Substitutions at the interface between a helical minibinder and a DUF5659 domain-containing protein

The target is a DUF5659 domain-containing protein from Methanospirillum; the sequence used here may be only one domain of it: MNILKRKRTSKCTSGALVHEYTLSEPVDMSFIGLLGSFGSVEKKVMGDLVMFTFQKDEWFTLKGMSDDPIFYTTCQKSDSKAAEEFIDNLLTTYNNQQQEDGSGV
The starting binder is an 86-residue helical minibinder: DKERLEEILERARRKIRREGRFSEEEQEELYFILRAGLREGEPPEDPAEMIRSVYRYAKSKGIDSETIYEALYVLFSVLLEMEEEA

A model of the two together, with the target as the first chain:
């Protein structure tokens, strides 16, 4: 799973930075489960559809939907670099877990 | 059916207004996305497919992900409340 596109949205009215991430593959339940090890995840479930909100401490929010390659993040301007580093670490961790699963084939 | 759709949209409009965190412009935009997304074709009977229909509509119009997901969270909440009441 890699970042294909990162776009700052023009709808920043509260002084917070909002970024849209487009991933190389859709978010799955393994990804949502991994988020739970880094912070709190709130889920809304309807059938096989899961919408989730990830919160890391009080400075970073990530929202998305299962089976969707897009999520968006919100943080303060002063936290922008930490947010990028967190996302990079999150994806590295996810990819390492998937490589271990794939090597068992 | 059209009566269920009108109830969904009316509940959504009230919920958007009660949130208190949306400007009037944001409220109008969220409501328009829901109305247009659910009415663009035959609205699906399955609540999850209603969510997907609005999502696909909004993406096709180039609407940003933050706005889309705020609209979907409203629709999600309305549909869950209506199922609980039924």
């Amino acid at each position: 799973m890699n970042i294909l596109k990162r776009k700052r949205t023009s709808k920043c009215t509260s002084g917070a930075l909002v970024h849209e991430y487009t991933l190389s593959e859709p978010v799955d339940m393994s990804f949502i489960g991994l988020l739970g090890s880094f912070g709190s995840v709130e889920k809304k479930v309807m059938g096989d559809l899961v919408m989730f909100t990830f919160q890391k401490d009080e400075w970073f929010t990530l929202k998305g939907m299962s089976d969707d390659p897009i999520f968006y993040t919100t943080c303060q301007k002063s936290d922008s670099k930490a947010a990028e580093e967190f996302i990079d670490n999150l994806l590295t961790t996810y990819n390492n877990q998937q490589q271990e699963d794939g090597s068992g084939v | 059916d059209k009566e269920r759709l009108e109830e969904i949209l009316e509940r959504a409009r009230r919920k958007i207004r009660r949130e208190g965190r949306f400007s009037e412009e944001e409220q109008e935009e969220l409501y328009f996305i829901l109305r247009a997304g659910l009415r663009e074709g035959e609205p699906p009977e399955d609540p999850a497919e209603m969510i997907r229909s609005v999502y696909r509509y909004a993406k096709s119009k180039g609407i940003d992900s933050e706005t889309i997901y705020e609209a979907l969270y409203v629709l999600f909440s309305v549909l869950l409340e209506m199922e609980e009441e039924a």

The site on the target is formed mainly by strands, with Val18, Glu20, Lys44, Val45, Met46, Leu49, Met51, Phe52, Thr53, Lys63, Gly64, Met65, Ile70 and Tyr72 exposed to the binder. Loops add Thr9, Gly47, Asp48, Ser66, Asp67 and Asp68. The surface is therefore mixed: methionines and other nonpolar side chains lie among lysines and acidic residues. The starting binder covers it mostly with helices 3 and 4. All structures and binding outcomes reported here are computed, and none has been measured in an experiment.

The first design carries I63V/F76M. Ile63, in a loop, has no steady contact with the target, while Phe76, on helix 4, lies against target residues Lys44, Val45, Met46, Leu49 and Met51. Predicted binding is essentially unchanged, and the starting binder remains the current lead. Met76 keeps all of these neighbours except Val45, and Val63 still touches nothing steadily. Methionine is also large and nonpolar, which probably explains why it can stand in for phenylalanine here.

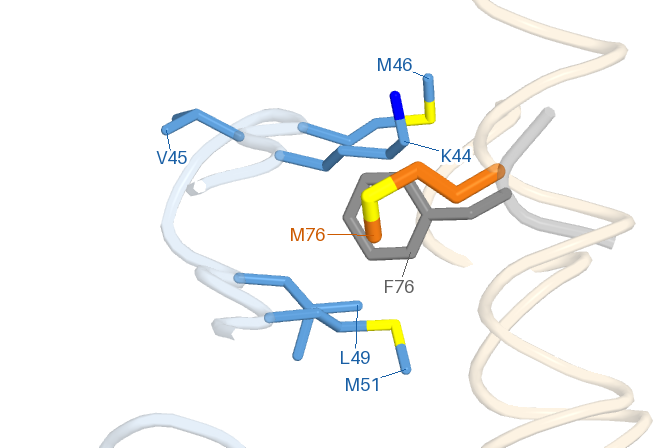
Close-up of F76M with target residues Lys44, Val45, Met46, Leu49 and Met51; the old side chain is gray, the new one orange and the target's residues blue. Here and below, any dashes link polar atoms that lie close in one sampled model; the discussion ignores those that don't recur across predictions.

The second design combines E26L/Y69L. Glu26, on helix 2, makes only slight contact with target Lys11. Tyr69, on helix 4, rests against Met51, Lys63, Gly64, Met65 and Tyr72, and its side chain hydrogen-bonds to Asp68 and to the backbone of Ile70. The modelled interaction gets weaker, so the lead is retained. Leu69 touches only Tyr72, and Leu26 has no steady contact. Leucine has neither the aromatic ring nor the hydroxyl of tyrosine, a likely reason for the loss, although the two substitutions are not separated.

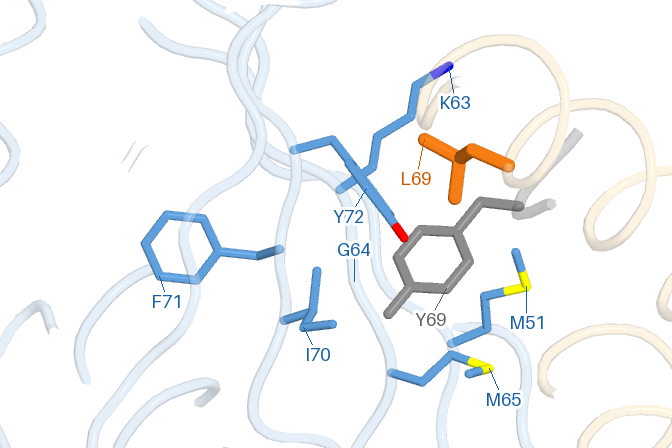
Close-up of Y69L with target residues Met51, Lys63, Gly64, Met65, Ile70, Phe71 and Tyr72.

Three helix 4 substitutions follow together: S65A/Y69W/E83M. In the lead, Ser65 touches Glu20 and Tyr72 and hydrogen-bonds to Glu20 through both its backbone and its side chain. Tyr69 has the contacts described above, and Glu83 only grazes Met46. Predicted binding is about the same, and the lead does not change. Trp69 still covers Met51, Lys63, Gly64 and Tyr72 but loses both hydrogen bonds; Ala65 keeps only its contact with Glu20, and Met83 still grazes Met46. A large aromatic side chain at position 69 may offset some of the lost polar contacts.

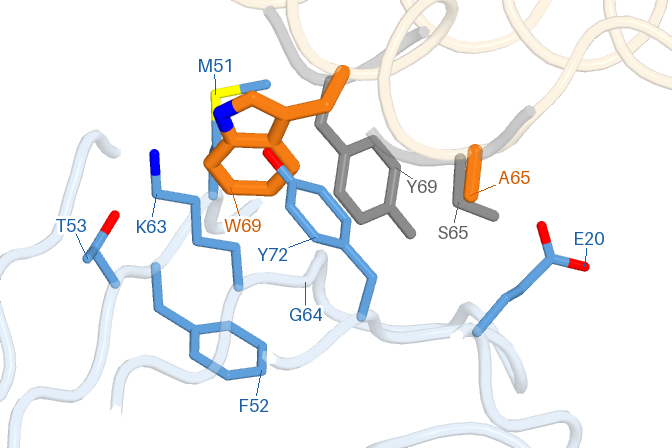
Close-up of Y69W and S65A with target residues Glu20, Met51, Phe52, Thr53, Lys63, Gly64 and Tyr72.

The next design introduces A48Y/I51W on helix 3. Ala48 lightly touches Met46 and Leu49, and Ile51 lies against Leu49. This pair is computed to be unfavorable, and the lead stays in place. The model does not settle on a reliable placement for the complex, so no new contacts can be read from it. Both new side chains are much bulkier than the old ones, and crowding against the target is a plausible cause.

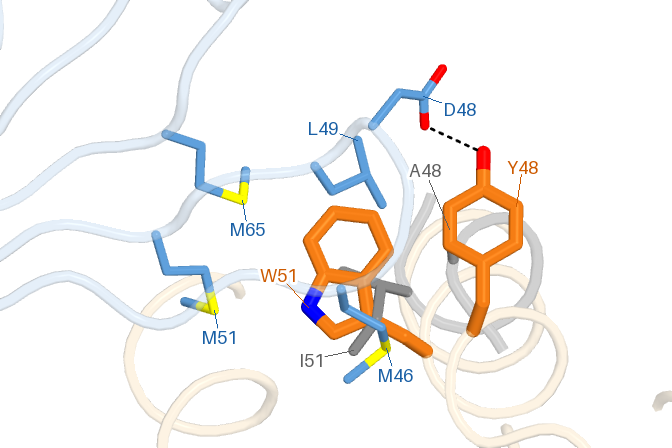
Close-up of I51W and A48Y with target residues Met46, Asp48, Leu49, Met51 and Met65.

P47M/Y69R changes one residue on each of the two main helices. Pro47, on helix 3, sits against Met46, while Tyr69 makes its broad set of contacts around Met51, Lys63 and Tyr72. Predicted binding is sharply reduced, and the lead is kept. Again the complex has no dependable modelled arrangement. Arginine would bring a positive charge close to target Lys63, which may contribute, but the effect of P47M cannot be separated from it.

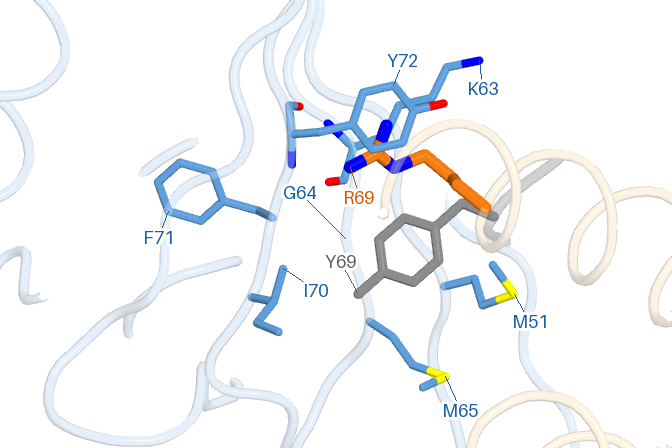
Close-up of Y69R, laid onto the earlier design's pose, with target residues Met51, Lys63, Gly64, Met65, Ile70, Phe71 and Tyr72.

S65A/F76M brings together two substitutions already seen in other company. Ser65 starts with its hydrogen bonds to Glu20 and its contact with Tyr72, and Phe76 with its nonpolar patch from Lys44 to Met51. The modelled interaction gets stronger, and this design becomes the current lead. Ala65 keeps the backbone hydrogen bond and the contact with Glu20, while Met76 touches Lys44 and Met51. The contacts are fewer than before, so they do not explain the gain, and it belongs to the pair.

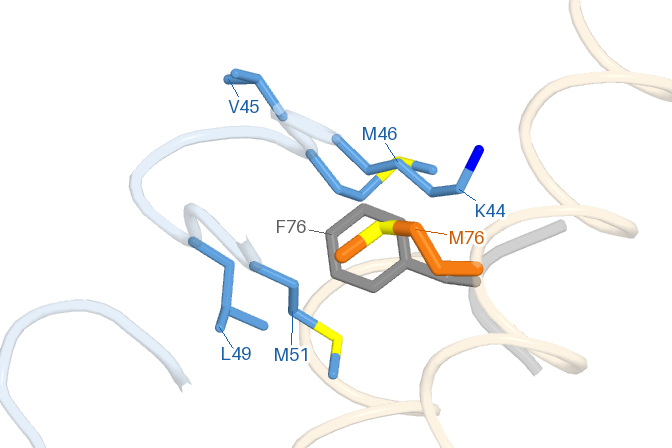
Close-up of F76M with target residues Lys44, Val45, Met46, Leu49 and Met51.

From this lead, E66F/L80I alters two more helix 4 positions. Glu66 lies against Val18 and Tyr72, and Leu80 against Met46. Predicted binding is reduced, and the lead stands. Phe66 reaches Lys11 as well as Val18 and Tyr72, and Tyr69 gains Met65, but Ile80 has only slight contact with Lys44, Val45 and Met46. The weaker contact at position 80 may matter; the wider reach of Phe66 evidently does not make up the difference.

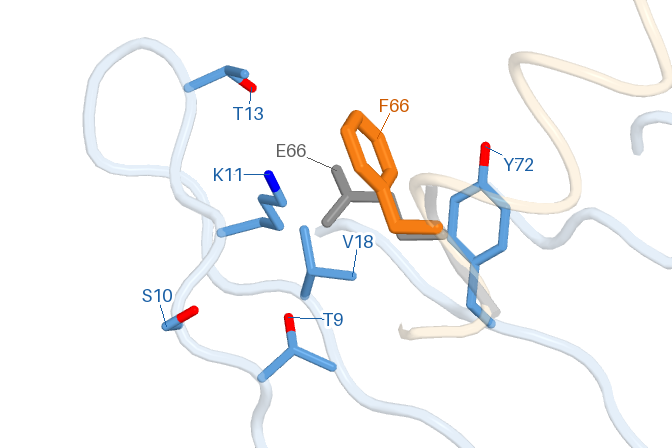
Close-up of E66F with target residues Thr9, Ser10, Lys11, Thr13, Val18 and Tyr72.

The following design carries K59R/L72Q/S77N. Lys59, on helix 3, has no steady contact; on helix 4, Leu72 touches Met51 and Ser77 only brushes Lys44. The combination is computed to be favorable and replaces the lead. Arg59 forms a salt bridge with Glu20, Asn77 hydrogen-bonds to Lys44, and Gln72 stays against Met51, while the salt bridge between binder Glu70 and target Lys63 disappears. The new polar contacts with charged target residues are the likely source of the gain, though the three substitutions share the credit.

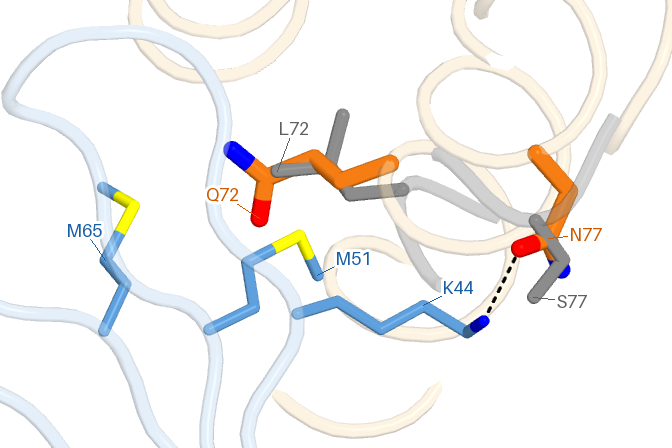
Close-up of L72Q and S77N with target residues Lys44, Met51 and Met65.

Y55R/D64T comes next. Tyr55, on helix 3, touches Met65 and Asp68 and hydrogen-bonds to Asp68; Asp64, in a loop, makes slight contact with Thr9, Lys11 and Glu20. Predicted binding is improved, and this design becomes the lead. Arg55 forms a salt bridge with Asp68, and Thr64 settles against Thr9. Arg59 also switches its salt bridge from Glu20 to Asp68. Positive charge facing an acidic residue probably helps, but D64T may contribute too.

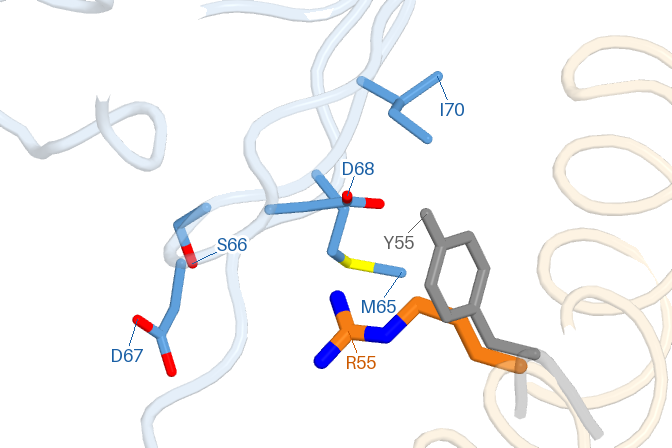
Close-up of Y55R with target residues Met65, Ser66, Asp67, Asp68 and Ile70.

R52E/E70I is then tried on the new lead. Arg52, on helix 3, forms a salt bridge with Asp48 and touches Leu49, while Glu70, on helix 4, has only marginal contact with Tyr72. The modelled interaction becomes much weaker, and the lead is unchanged. No trustworthy arrangement emerges for the complex. Glutamate would place a negative charge near Asp48, so repulsion is a reasonable suspect, with the share of E70I unknown.

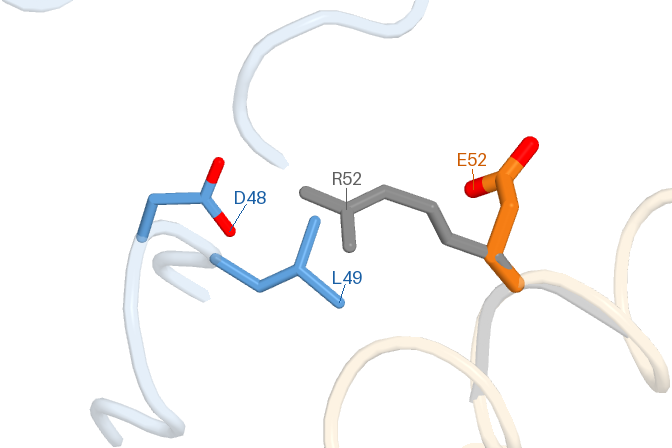
Close-up of R52E, laid onto the earlier design's pose, with target residues Asp48 and Leu49.

A65L/L80R changes two helix 4 residues. Ala65 touches Glu20 and Tyr72 and makes its backbone hydrogen bond to Glu20; Leu80 lies against Lys44 and Met46. Predicted binding is reduced, and the lead remains. Leu65 keeps the backbone hydrogen bond and also reaches Ile70 and Phe71, whereas Arg80 gives up its nonpolar contacts for a hydrogen bond to the backbone of Val45. The hydrogen bond from Asn77 to Lys44 is also lost. A positive charge near Lys44 is a possible cause.

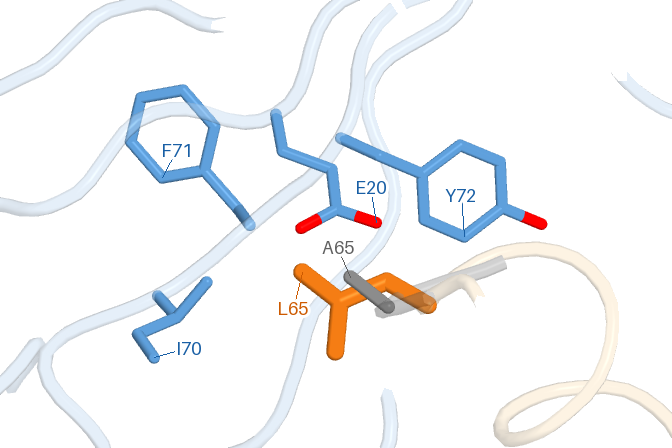
Close-up of A65L with target residues Glu20, Ile70, Phe71 and Tyr72.

In R55N/Y69D, Arg55 begins with its salt bridge to Asp68. Tyr69 lies against Met51, Lys63, Gly64 and Tyr72, and its side chain now hydrogen-bonds to Thr53 and to the backbone of Phe52. The pair is computed to be strongly unfavorable, and the lead is kept. Asp69 forms a salt bridge with Lys63, Asn55 touches only Met65, and Ala65 loses its contacts with Glu20. The salt bridge apparently cannot replace the broad aromatic contact and the lost pairing with Asp68.

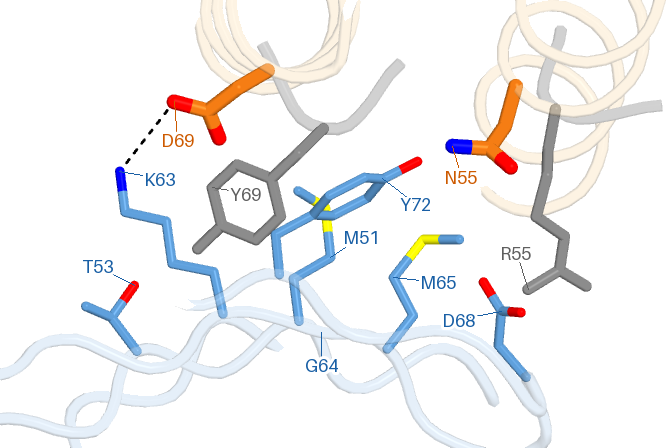
Close-up of Y69D and R55N with target residues Met51, Thr53, Lys63, Gly64, Met65, Asp68 and Tyr72.

R59K/Y73F makes two conservative replacements. Arg59 forms a salt bridge with Asp68 and touches Ile70; Tyr73, on helix 4, lies against Lys44 and Met51. Predicted binding falls sharply, and the lead holds. Phe73 keeps both neighbours, but Lys59 has no steady contact. The lost contacts at position 59 are the clearest difference, even though lysine carries the same charge.

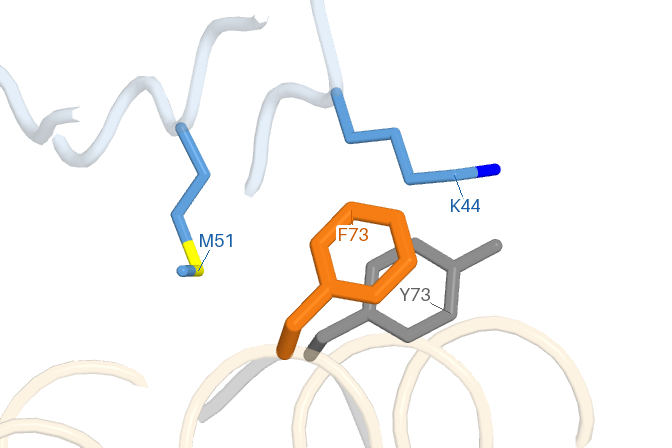
Close-up of Y73F with target residues Lys44 and Met51.

R52L/Y69E again touches both main helices, replacing the arginine that pairs with Asp48 and the tyrosine that spans Met51, Lys63, Gly64 and Tyr72. The modelled interaction is far weaker, and the lead does not move. The binder adopts a different pose, in which Leu52 meets Lys63, Gly64 and Tyr72 while Glu69 has no steady contact. Losing a charged partner for Asp48 and an aromatic anchor together may undermine the original placement.

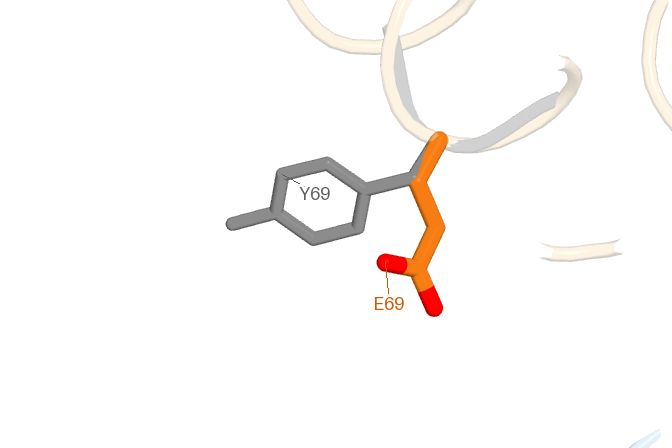
Close-up of Y69E, with the old binder laid onto the new pose and no target residue close enough to be drawn.

R59K/M76F pairs a repeated substitution with a return to phenylalanine. Arg59 has its salt bridge to Asp68 and its contact with Ile70, and Met76 touches Lys44, Met46 and Met51. Predicted binding is greatly reduced, and the lead stays. Phe76 recovers Val45 and Leu49, yet Lys59 again has no steady contact. The loss at position 59 is a likely factor, but M76F cannot be cleared.

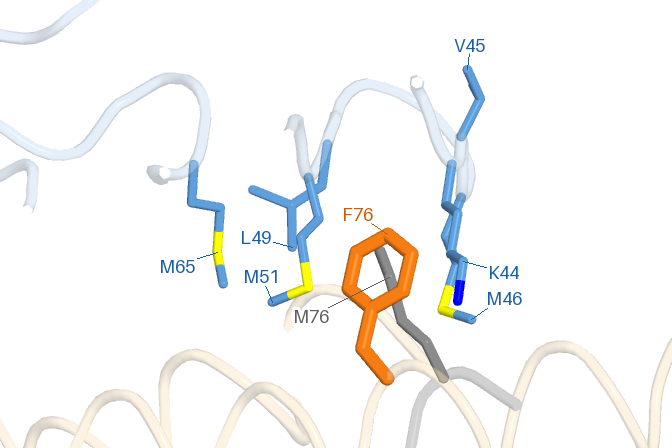
Close-up of M76F with target residues Lys44, Val45, Met46, Leu49, Met51 and Met65.

K15R/A48V changes Lys15, on helix 1, which has no steady contact, and Ala48, on helix 3, which lies against Met46 and Leu49. The modelled interaction gets stronger, and this design takes over as the lead. Val48 keeps the same two neighbours, Ile51 gains Met46, and Arg15 still touches nothing steadily. A slightly larger nonpolar side chain probably suits this patch, though K15R is not tested apart from it.

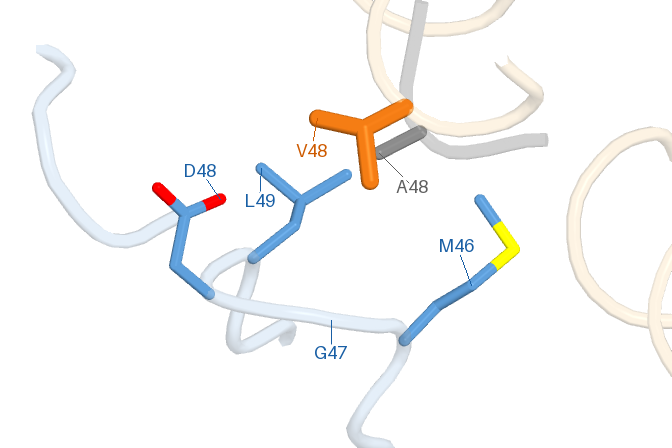
Close-up of A48V with target residues Met46, Gly47, Asp48 and Leu49.

This K15R/A48V design is the best overall, with predicted binding far better than that of the starting binder. Its sequence is: DKERLEEILERARRRIRREGRFSEEEQEELYFILRAGLREGEPPEDPVEMIRSVRRYARSKGITAETIYEAQYVLMNVLLEMEEEA

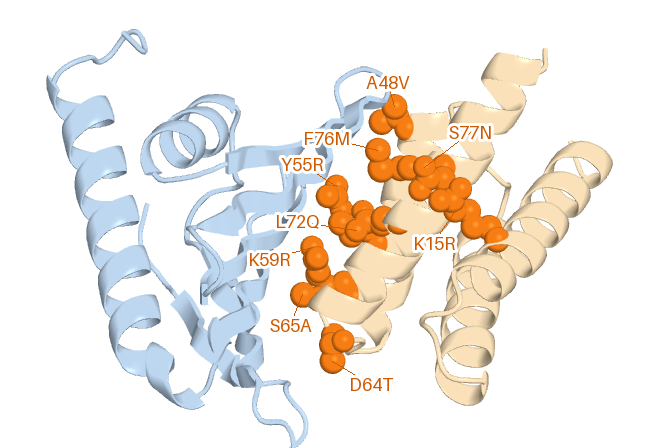
The whole final complex, with the target pale blue, the binder pale orange and the side chains that differ from the start shown as orange spheres.

For this target, the predictions favor a binder that joins nonpolar contact to well-placed charge. On helix 3, Pro47, Val48 and Ile51 cover Met46 and Leu49. Position 48 seems to want a small or medium nonpolar side chain, since valine appears in an improved design and tyrosine, paired with I51W, in a weaker one. Arginines at 52, 55 and 59 face Asp48 and Asp68. Replacing Arg52 with glutamate or leucine, Arg55 with asparagine, or Arg59 with lysine accompanies a large predicted loss each time, always alongside another substitution.

On helix 4, position 69 favors a large aromatic residue. Tyrosine is retained throughout, tryptophan appears in a design of similar predicted binding, and leucine, arginine, aspartate and glutamate all appear in weaker ones. Position 65 accepts alanine beside Glu20 and Tyr72; leucine there is doubtful. Position 76 needs a large nonpolar side chain, with the choice between methionine and phenylalanine unsettled. Leu80 is best left nonpolar and unbranched next to the backbone, as isoleucine and arginine both occur in weaker designs, and Asn77 offers a useful polar contact with Lys44. The main things to avoid are acidic residues facing Asp48, bulky aromatics at 48 and 51, and the loss of the aromatic ring at 69. Because every design here combines substitutions, these remain preferences inferred from predictions, not proven effects of single residues.